# Side-chain preferences of a minibinder against a Ruminococcus relaxase-like protein

The target is a relaxase/mobilization nuclease-like protein from Ruminococcus, or possibly one domain of it. The site combines a helical face, neighboring strands and a largely nonpolar loop near the C-terminus.

Target sequence: METFKVIYHTLGDDECLKHVVNYPIGKDQVLKEGFGVNPNDSLEAMQQFKKVSEYWGNQDKTPCFHYMTSFTEETAPTAEKAMELTKEIFKDISESHLTAMGTHYKVRDGGIYHSHTVTSPTNINDGSMLYGDYKTNYALAQRVADVTGQPTKLVIYKENGEEKECPMIFVPRDIEE

Starting minibinder: QETKEYKVTSEEGLKEFLRDLRSFLKSKGVSEEDIDDFLDTLDFFIKIGLKKGIGRNFNENDFKEFYEPDFLN

A model of the two together, with the target as the first chain:
């Protein structure tokens, strides 16, 4: 079963935002992709997130959302496959929202690939906001199920270390329809 | 004395589950508008699985696990 995790952060300053943006594009052995941002410079990416929010008057709202997708070994046996799937899951968002995306191998969980996606909630073209409500989170978890063809669970993780598993299980739809 | 169980393997089981979840959310002070919107959302996603013959069991403890992440964020 795939796991889709939404990670809520307390974002009090620029250093906190830079830290969050650094999850998908930090150093080490992750594959990294940037959509409207340079994936090799987390400071610059953070500043771009802020500038987009400021340009559209959204500076008093959350500057980012953070997601993690955990793949089974059967679904994503390589970092490249994990990145391919993550790009497809977030395709509609990354086309209009600044996005940092990365994959890494997590030995602790039996050696499976995880992806981190950090996105600006501000649409760069019209300033409309992606929301962090349950409807958006459920739709993304369903998208993970549809793209991977695997049942997917949703987990809400708060910065205080509290992790809540949503009782929902998202079942893949038929692609032909 | 035990936790009530819900076998959500049919639309009839789903209606019973959502009815009792409505009562729980009302007891937590959630507005009727927000409850309606949430239950319609659950109905939509659960029926995707039911159409494929994939049901699930819930219990009363799951009401809290819906409430806390979905309304207290």
């Amino acid at each position: 079963m795939e796991t889709f995790k939404v990670i809520y952060h307390t974002l009090g300053d620029d250093e906190c935002l830079k830290h969050v943006v650094n999850y998908p594009i930090g150093k080490d052995q992750v594959l990294k992709e940037g959509f409207g941002v340079n994936p090799n410079d987390s400071l610059e990416a953070m500043q771009q997130f802020k500038k987009v929010s400021e340009y559209w008057g959204n500076q008093d709202k959350t500057p980012c959302f953070h997601y993690m997708t955990s793949f089974t070994e059967e679904t994503a046996p390589t970092a490249e496959k994990a990145m391919e799937l993550t790009k497809e899951i977030f395709k509609d968002i990354s086309e209009s929202h600044l996005t940092a995306m990365g994959t890494h191998y997590k030995v602790r969980d039996g050696g499976i690939y995880h992806s981190h996606t950090v996105t600006s909630p501000t649409n760069i073209n019209d300033g409309s906001m992606l929301y962090g409500d349950y409807k958006t989170n459920y739709a993304l978890a369903q998208r993970v199920a549809d793209v991977t063809g695997q049942p997917t669970k949703l987990v809400i993780y708060k910065e205080n270390g509290e992790e809540k598993e949503c009782p929902m299980i998202f079942v893949p739809r038929d692609i032909e329809e | 004395q035990e936790t009530k169980e819900y076998k959500v393997t049919s639309e009839e089981g789903l209606k019973e589950f959502l009815r009792d979840l409505r009562s729980f959310l009302k007891s937590k002070g959630v507005s009727e508008e927000d409850i309606d919107d949430f239950l319609d959302t659950l109905d939509f996603f659960i029926k995707i699985g039911l159409k494929k013959g994939i049901g699930r069991n819930f219990n009363e403890n799951d009401f809290k696990e819906f409430y806390e992440p979905d309304f207290l964020n």

All structures and binding outcomes here are computed rather than measured. Each step modifies the best design so far and is compared with it. Residues numbered up to 73 are the binder's, and those numbered above 130 are the target's.

## Binder helices 2 and 3

Step 1 combines D37E/F44W/E68F. D37 forms a salt bridge with target K135, F44 grazes R173, and E68 pairs with K164. In predicted binding, the advantage goes to the starting design. E37 keeps its bridge and W44 stays peripheral, but F68 trades its bridge for contact with I156, and binder D70 loses Y134 and Y138. These losses may explain the decline, though no substitution is isolated.

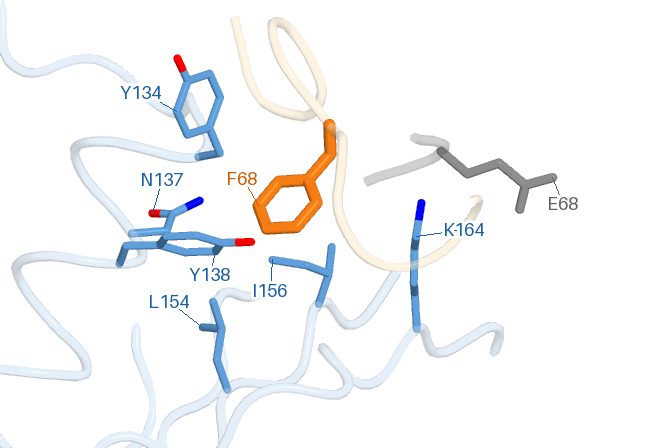
E68F near target I156 and K164, with the old binder overlaid on the new pose, the old side chain gray, the new one orange and target residues blue. In every panel, a dashed line is a polar contact in that particular model; the discussion ignores those that don't recur across predictions.

Step 2 introduces F45Y/I48E/P69L. F45 lies against target Y138, Q142 and F170, I48 against R173, and P69 against I156. Carrying these substitutions, the binder is predicted to bind better, and all three are kept. Y45 adds M168, E48 stays on R173, L69 extends to K164 and C166, and binder E65 gains a salt bridge with K164. Broader packing plausibly helps, but the credit belongs to the set.

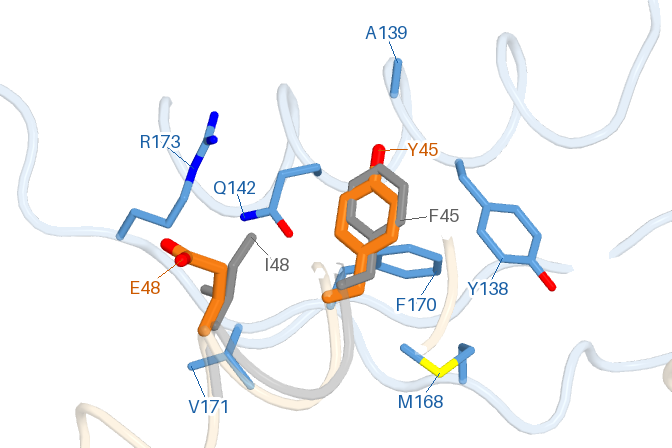
F45Y and I48E with target Y138, Q142, M168, F170 and R173.

## The target loop and its flanks

Step 3 makes R56Q in binder strand 2, where arginine touches target M168 and hydrogen-bonds to the I169 backbone. The variant's modelled hold on the target is stronger, and Q56 is carried forward. Glutamine preserves both interactions and also rests against I169. Elsewhere, binder F58 reaches M168, Y45 bonds to the A139 backbone, and the E68 backbone bonds to K158. The shorter, neutral side chain may let the whole binder settle more closely.

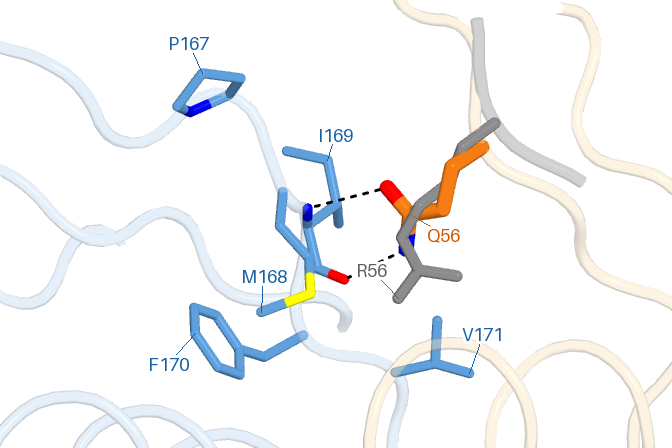
R56Q beside target M168 and I169.

Step 4 tests E48Y in helix 2, where glutamate leans on target R173. The variant is dropped, as it is predicted to bind worse. Y48 retains R173 and adds a hydrogen bond to the D174 backbone, so the contacts do not explain the decline.

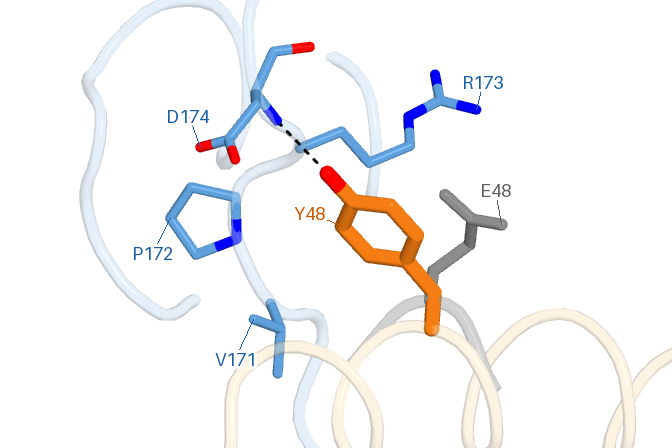
E48Y beside target R173 and D174.

Step 5 makes E68Y in helix 3. E68 forms a salt bridge with target K164 and bonds to K158 through its backbone. With E68Y, the binder is expected to bind about as tightly, and E68 stays. Tyrosine merely brushes K158, which suggests that the lost interactions are dispensable, perhaps because binder E65 also pairs with K164.

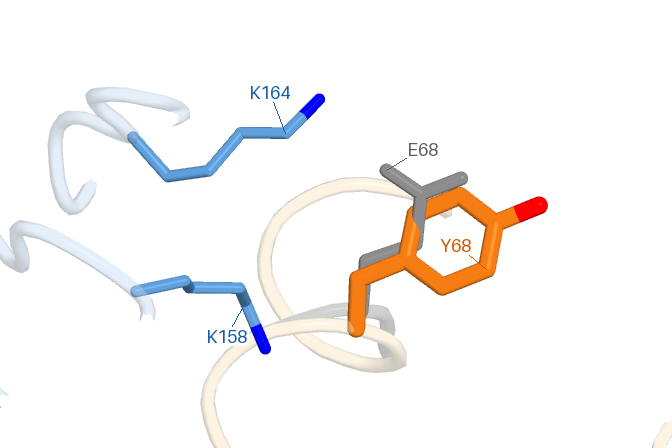
E68Y with target K158 and K164.

## Around target Y138 and M168

Step 6 places L42F in helix 2, where leucine contacts both target Y138 and M168. Predicted affinity probably stays level with the best design so far, so L42 remains. F42 touches only M168, and the larger nonpolar ring may compensate there for losing Y138.

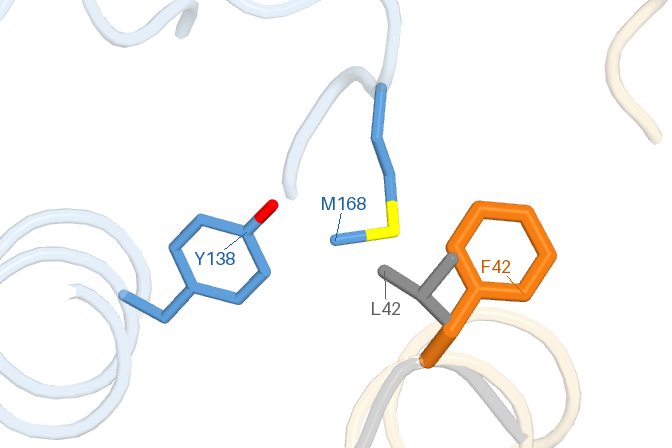
L42F with target Y138 and M168.

Step 7 makes Y45S. The tyrosine sits among target Y138, Q142, M168 and F170 and bonds to the A139 backbone. The computed advantage lies with the best design so far, by a wide margin. Serine keeps only M168, while binder T41 loses Y134 and L42 loses Y138. The ring probably fills the space between the target's helix and loop, which serine is too small to span.

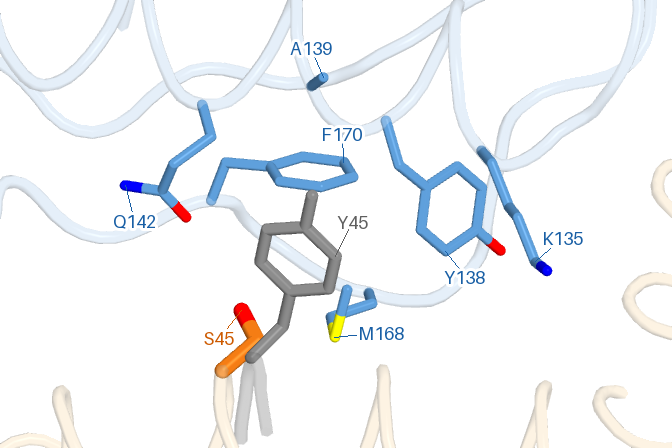
Y45S among target Y138, Q142, M168 and F170.

## Along the target loop from P167 to D174

Step 8 combines I54Y/Q56V/N73Y. I54 touches target V171, Q56 engages M168 and I169, and N73 skims K158. Carrying this set, the binder is predicted to bind far worse, and the set is discarded. Y54 adds I169 and Y73 lies against I156 and K158, but V56 has no lasting contact and binder F58 loses M168. Valine's side chain cannot hydrogen-bond to the loop backbone, a plausible cause that this step does not isolate.

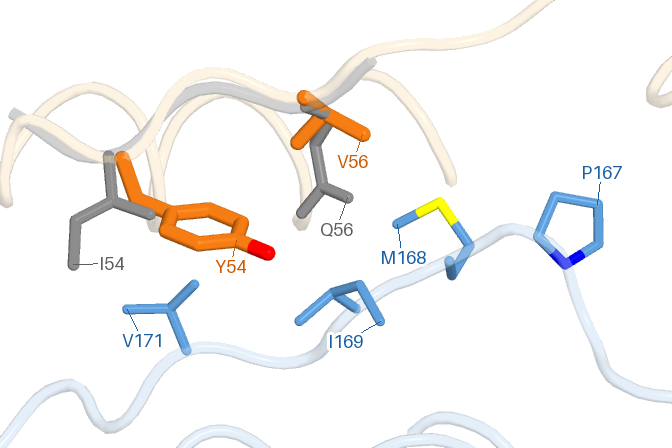
Q56V and I54Y with target M168, I169 and V171.

Step 9 tests K52Y in helix 2, replacing a lysine that forms a salt bridge with target D174. The modelled hold is essentially unchanged, and K52 is retained. Y52 rests on R173 and D174 and bonds to the D174 backbone, while binder E48 gains a salt bridge with R173. The new interactions appear to offset the lost one.

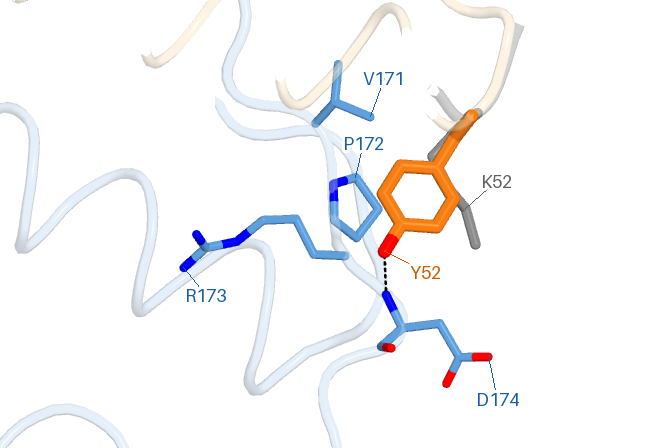
K52Y near target P172, R173 and D174.

Step 10 introduces F38L/Q56R/D62W. F38 contacts target Y134 and Y138, Q56 holds M168 and I169, and D62 touches P167. This variant is dropped, with far worse predicted binding. L38 keeps Y134 but loses Y138, R56 bonds to the P167 backbone instead of I169, and W62 stays on P167. Step 3 already favors glutamine over arginine, and thinner packing around Y138 may add to the cost.

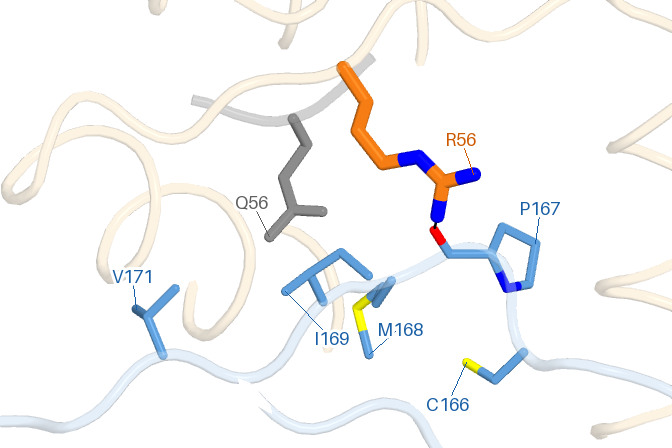
Q56R beside target P167, M168 and I169.

## Binder helix 3 and its neighbors

Step 11 combines I54P/L69T/D70F. I54 contacts target V171, and L69 contacts I156, K164 and C166. D70 lies against Y134 and Y138, hydrogen-bonding to the latter. With these substitutions, the binder is expected to bind much less tightly, and none is kept. P54 disengages, T69 loses C166, and F70 gives up the hydrogen bond while reaching L154, I156 and C166. Any of these losses could contribute.

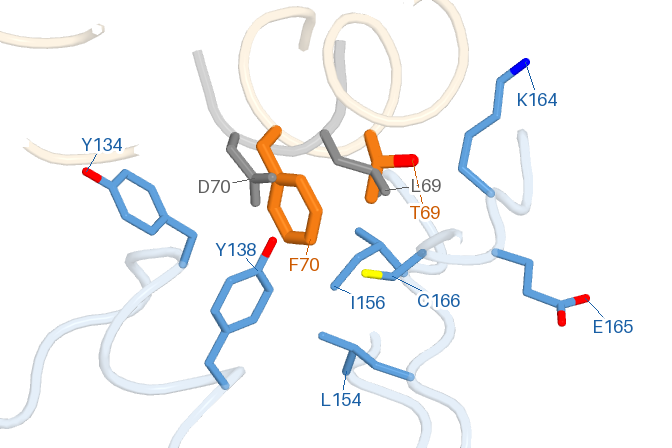
L69T and D70F with target Y134, Y138, I156 and C166.

Step 12 makes D70F alone, again replacing the aspartate bonded to target Y138. Predicted affinity probably sinks far below the best design so far, and D70 stays. F70 touches Y134, Y138 and C166 but offers the tyrosine hydroxyl no comparable partner. The position seems to need a small hydrogen-bond acceptor more than extra nonpolar surface.

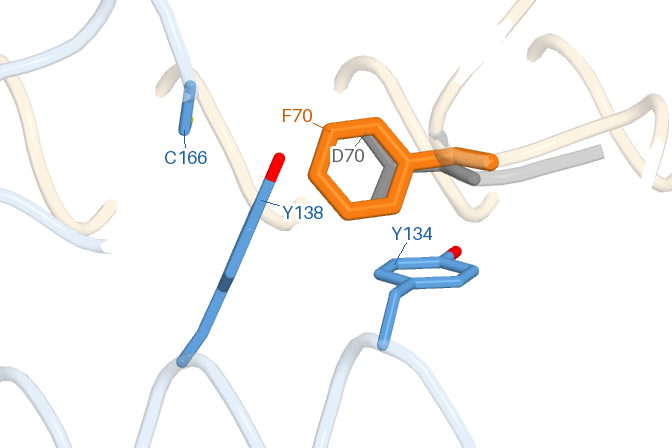
D70F with target Y134, Y138 and C166.

Step 13 tests F66W, where phenylalanine covers target P167 and M168. The predicted result is a tie, so F66 remains. W66 keeps both contacts and hydrogen-bonds to Y138, but binder F38 and D70 no longer pack against that tyrosine. The larger ring may cost its neighbors as much as it gains.

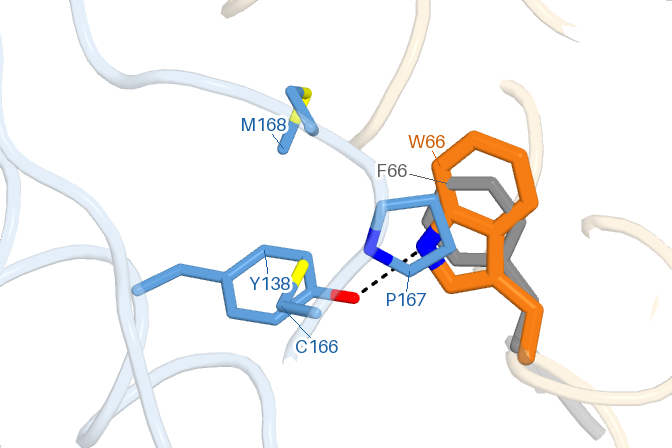
F66W with target Y138, P167 and M168.

Step 14 introduces T41I/E65A/F66S. T41 touches target Y134 and Y138, E65 pairs with K164 and touches P167, and F66 covers P167 and M168. Carrying all three, the binder is predicted to bind far worse, and they are set aside. I41 adds K135, A65 touches K164 without a salt bridge, and S66 scarcely reaches P167. Removing the ring from the nonpolar loop is a likely cause, although the other substitutions may share the blame.

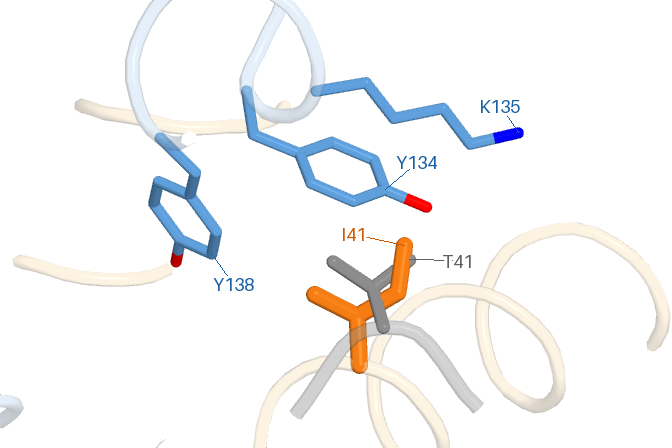
T41I with target Y134, K135 and Y138.

Step 15 makes E65K, reversing a charge that pairs with target K164 beside P167. The computed hold is about the same, and E65 is retained. K65 keeps only P167. The salt bridge therefore seems dispensable, which points toward F66S or T41I as the trouble in step 14.

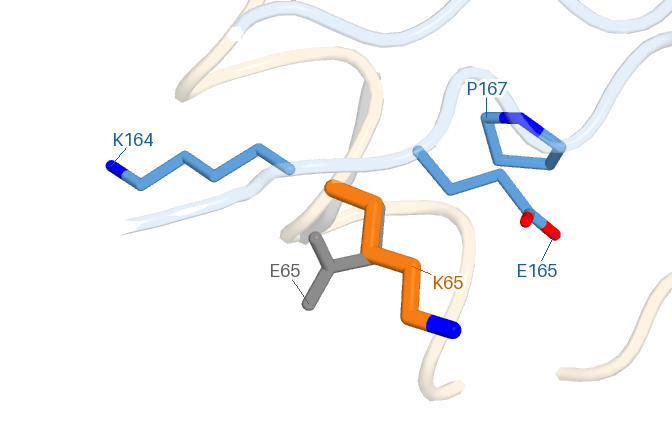
E65K near target K164 and P167.

## Binder helix 2 along the target helix

Step 16 combines T41S/Y45F/E48I. T41 contacts target Y134 and Y138, Y45 spans helix and loop while bonding to A139, and E48 touches R173. The variant brings no predicted gain or loss and is not adopted. S41 makes only glancing contact, F45 keeps the ring's packing without the hydrogen bond, and I48 adds Q142. The ring at 45 thus appears to matter more than its hydroxyl. Because positions 45 and 48 revert here without evident cost, P69L may have driven the gain in step 2, though it is not tested alone.

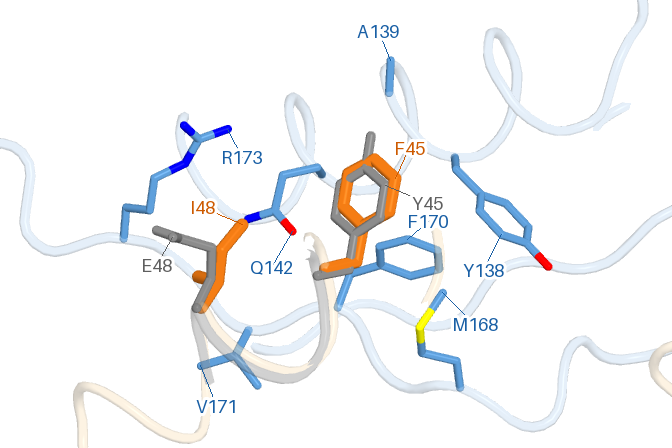
Y45F and E48I with target Y138, A139, Q142 and R173.

Step 17 makes D37E alone, lengthening the acid that pairs with target K135. The binder is expected to bind just as tightly, and D37 stays. E37 preserves the salt bridge and adds packing against K135. Either acid seems to serve, so D37E is unlikely to explain step 1 by itself.

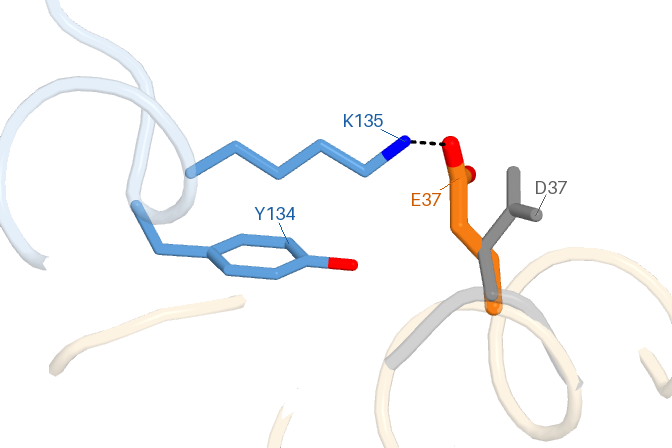
D37E with target Y134 and K135.

## The interface as a whole

The best design overall carries F45Y/I48E/R56Q/P69L. It is predicted to bind far better than the start, and its interface is modelled with confidence.

Final sequence: QETKEYKVTSEEGLKEFLRDLRSFLKSKGVSEEDIDDFLDTLDFYIKEGLKKGIGQNFNENDFKEFYELDFLN

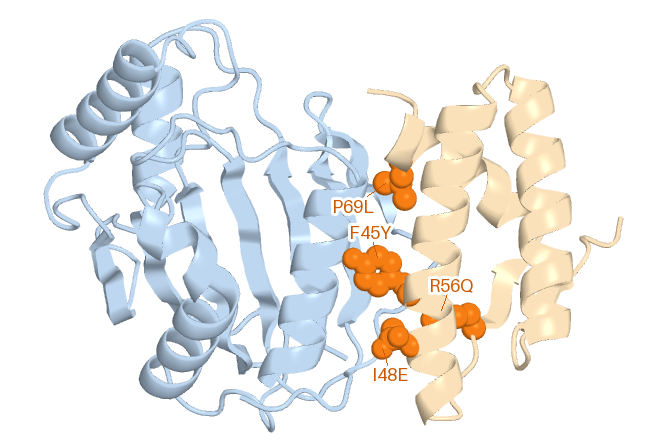
The whole final complex, with the target pale blue, the binder pale orange and side chains that differ from the start as orange spheres.

The predictions favor a binder that surrounds target Y138, P167 and M168 with nonpolar side chains and places polar partners beside them. Single substitutions support an aromatic ring at binder position 45, glutamine at 56 against the I169 backbone, and aspartate at 70 against Y138. Leucine or phenylalanine serves at 42, and phenylalanine or tryptophan at 66. Support for F38, I54 and L69 is less direct, since it comes from combined substitutions.

The charged rim at binder positions 37, 52, 65 and 68 tolerates the single substitutions tried but gains nothing from them. The predictions disfavor serine at 45, tyrosine at 48, arginine at 56 and phenylalanine at 70, and, less certainly, valine at 56 and serine at 66. A larger side chain that adds contacts does not reliably improve predicted binding to this target.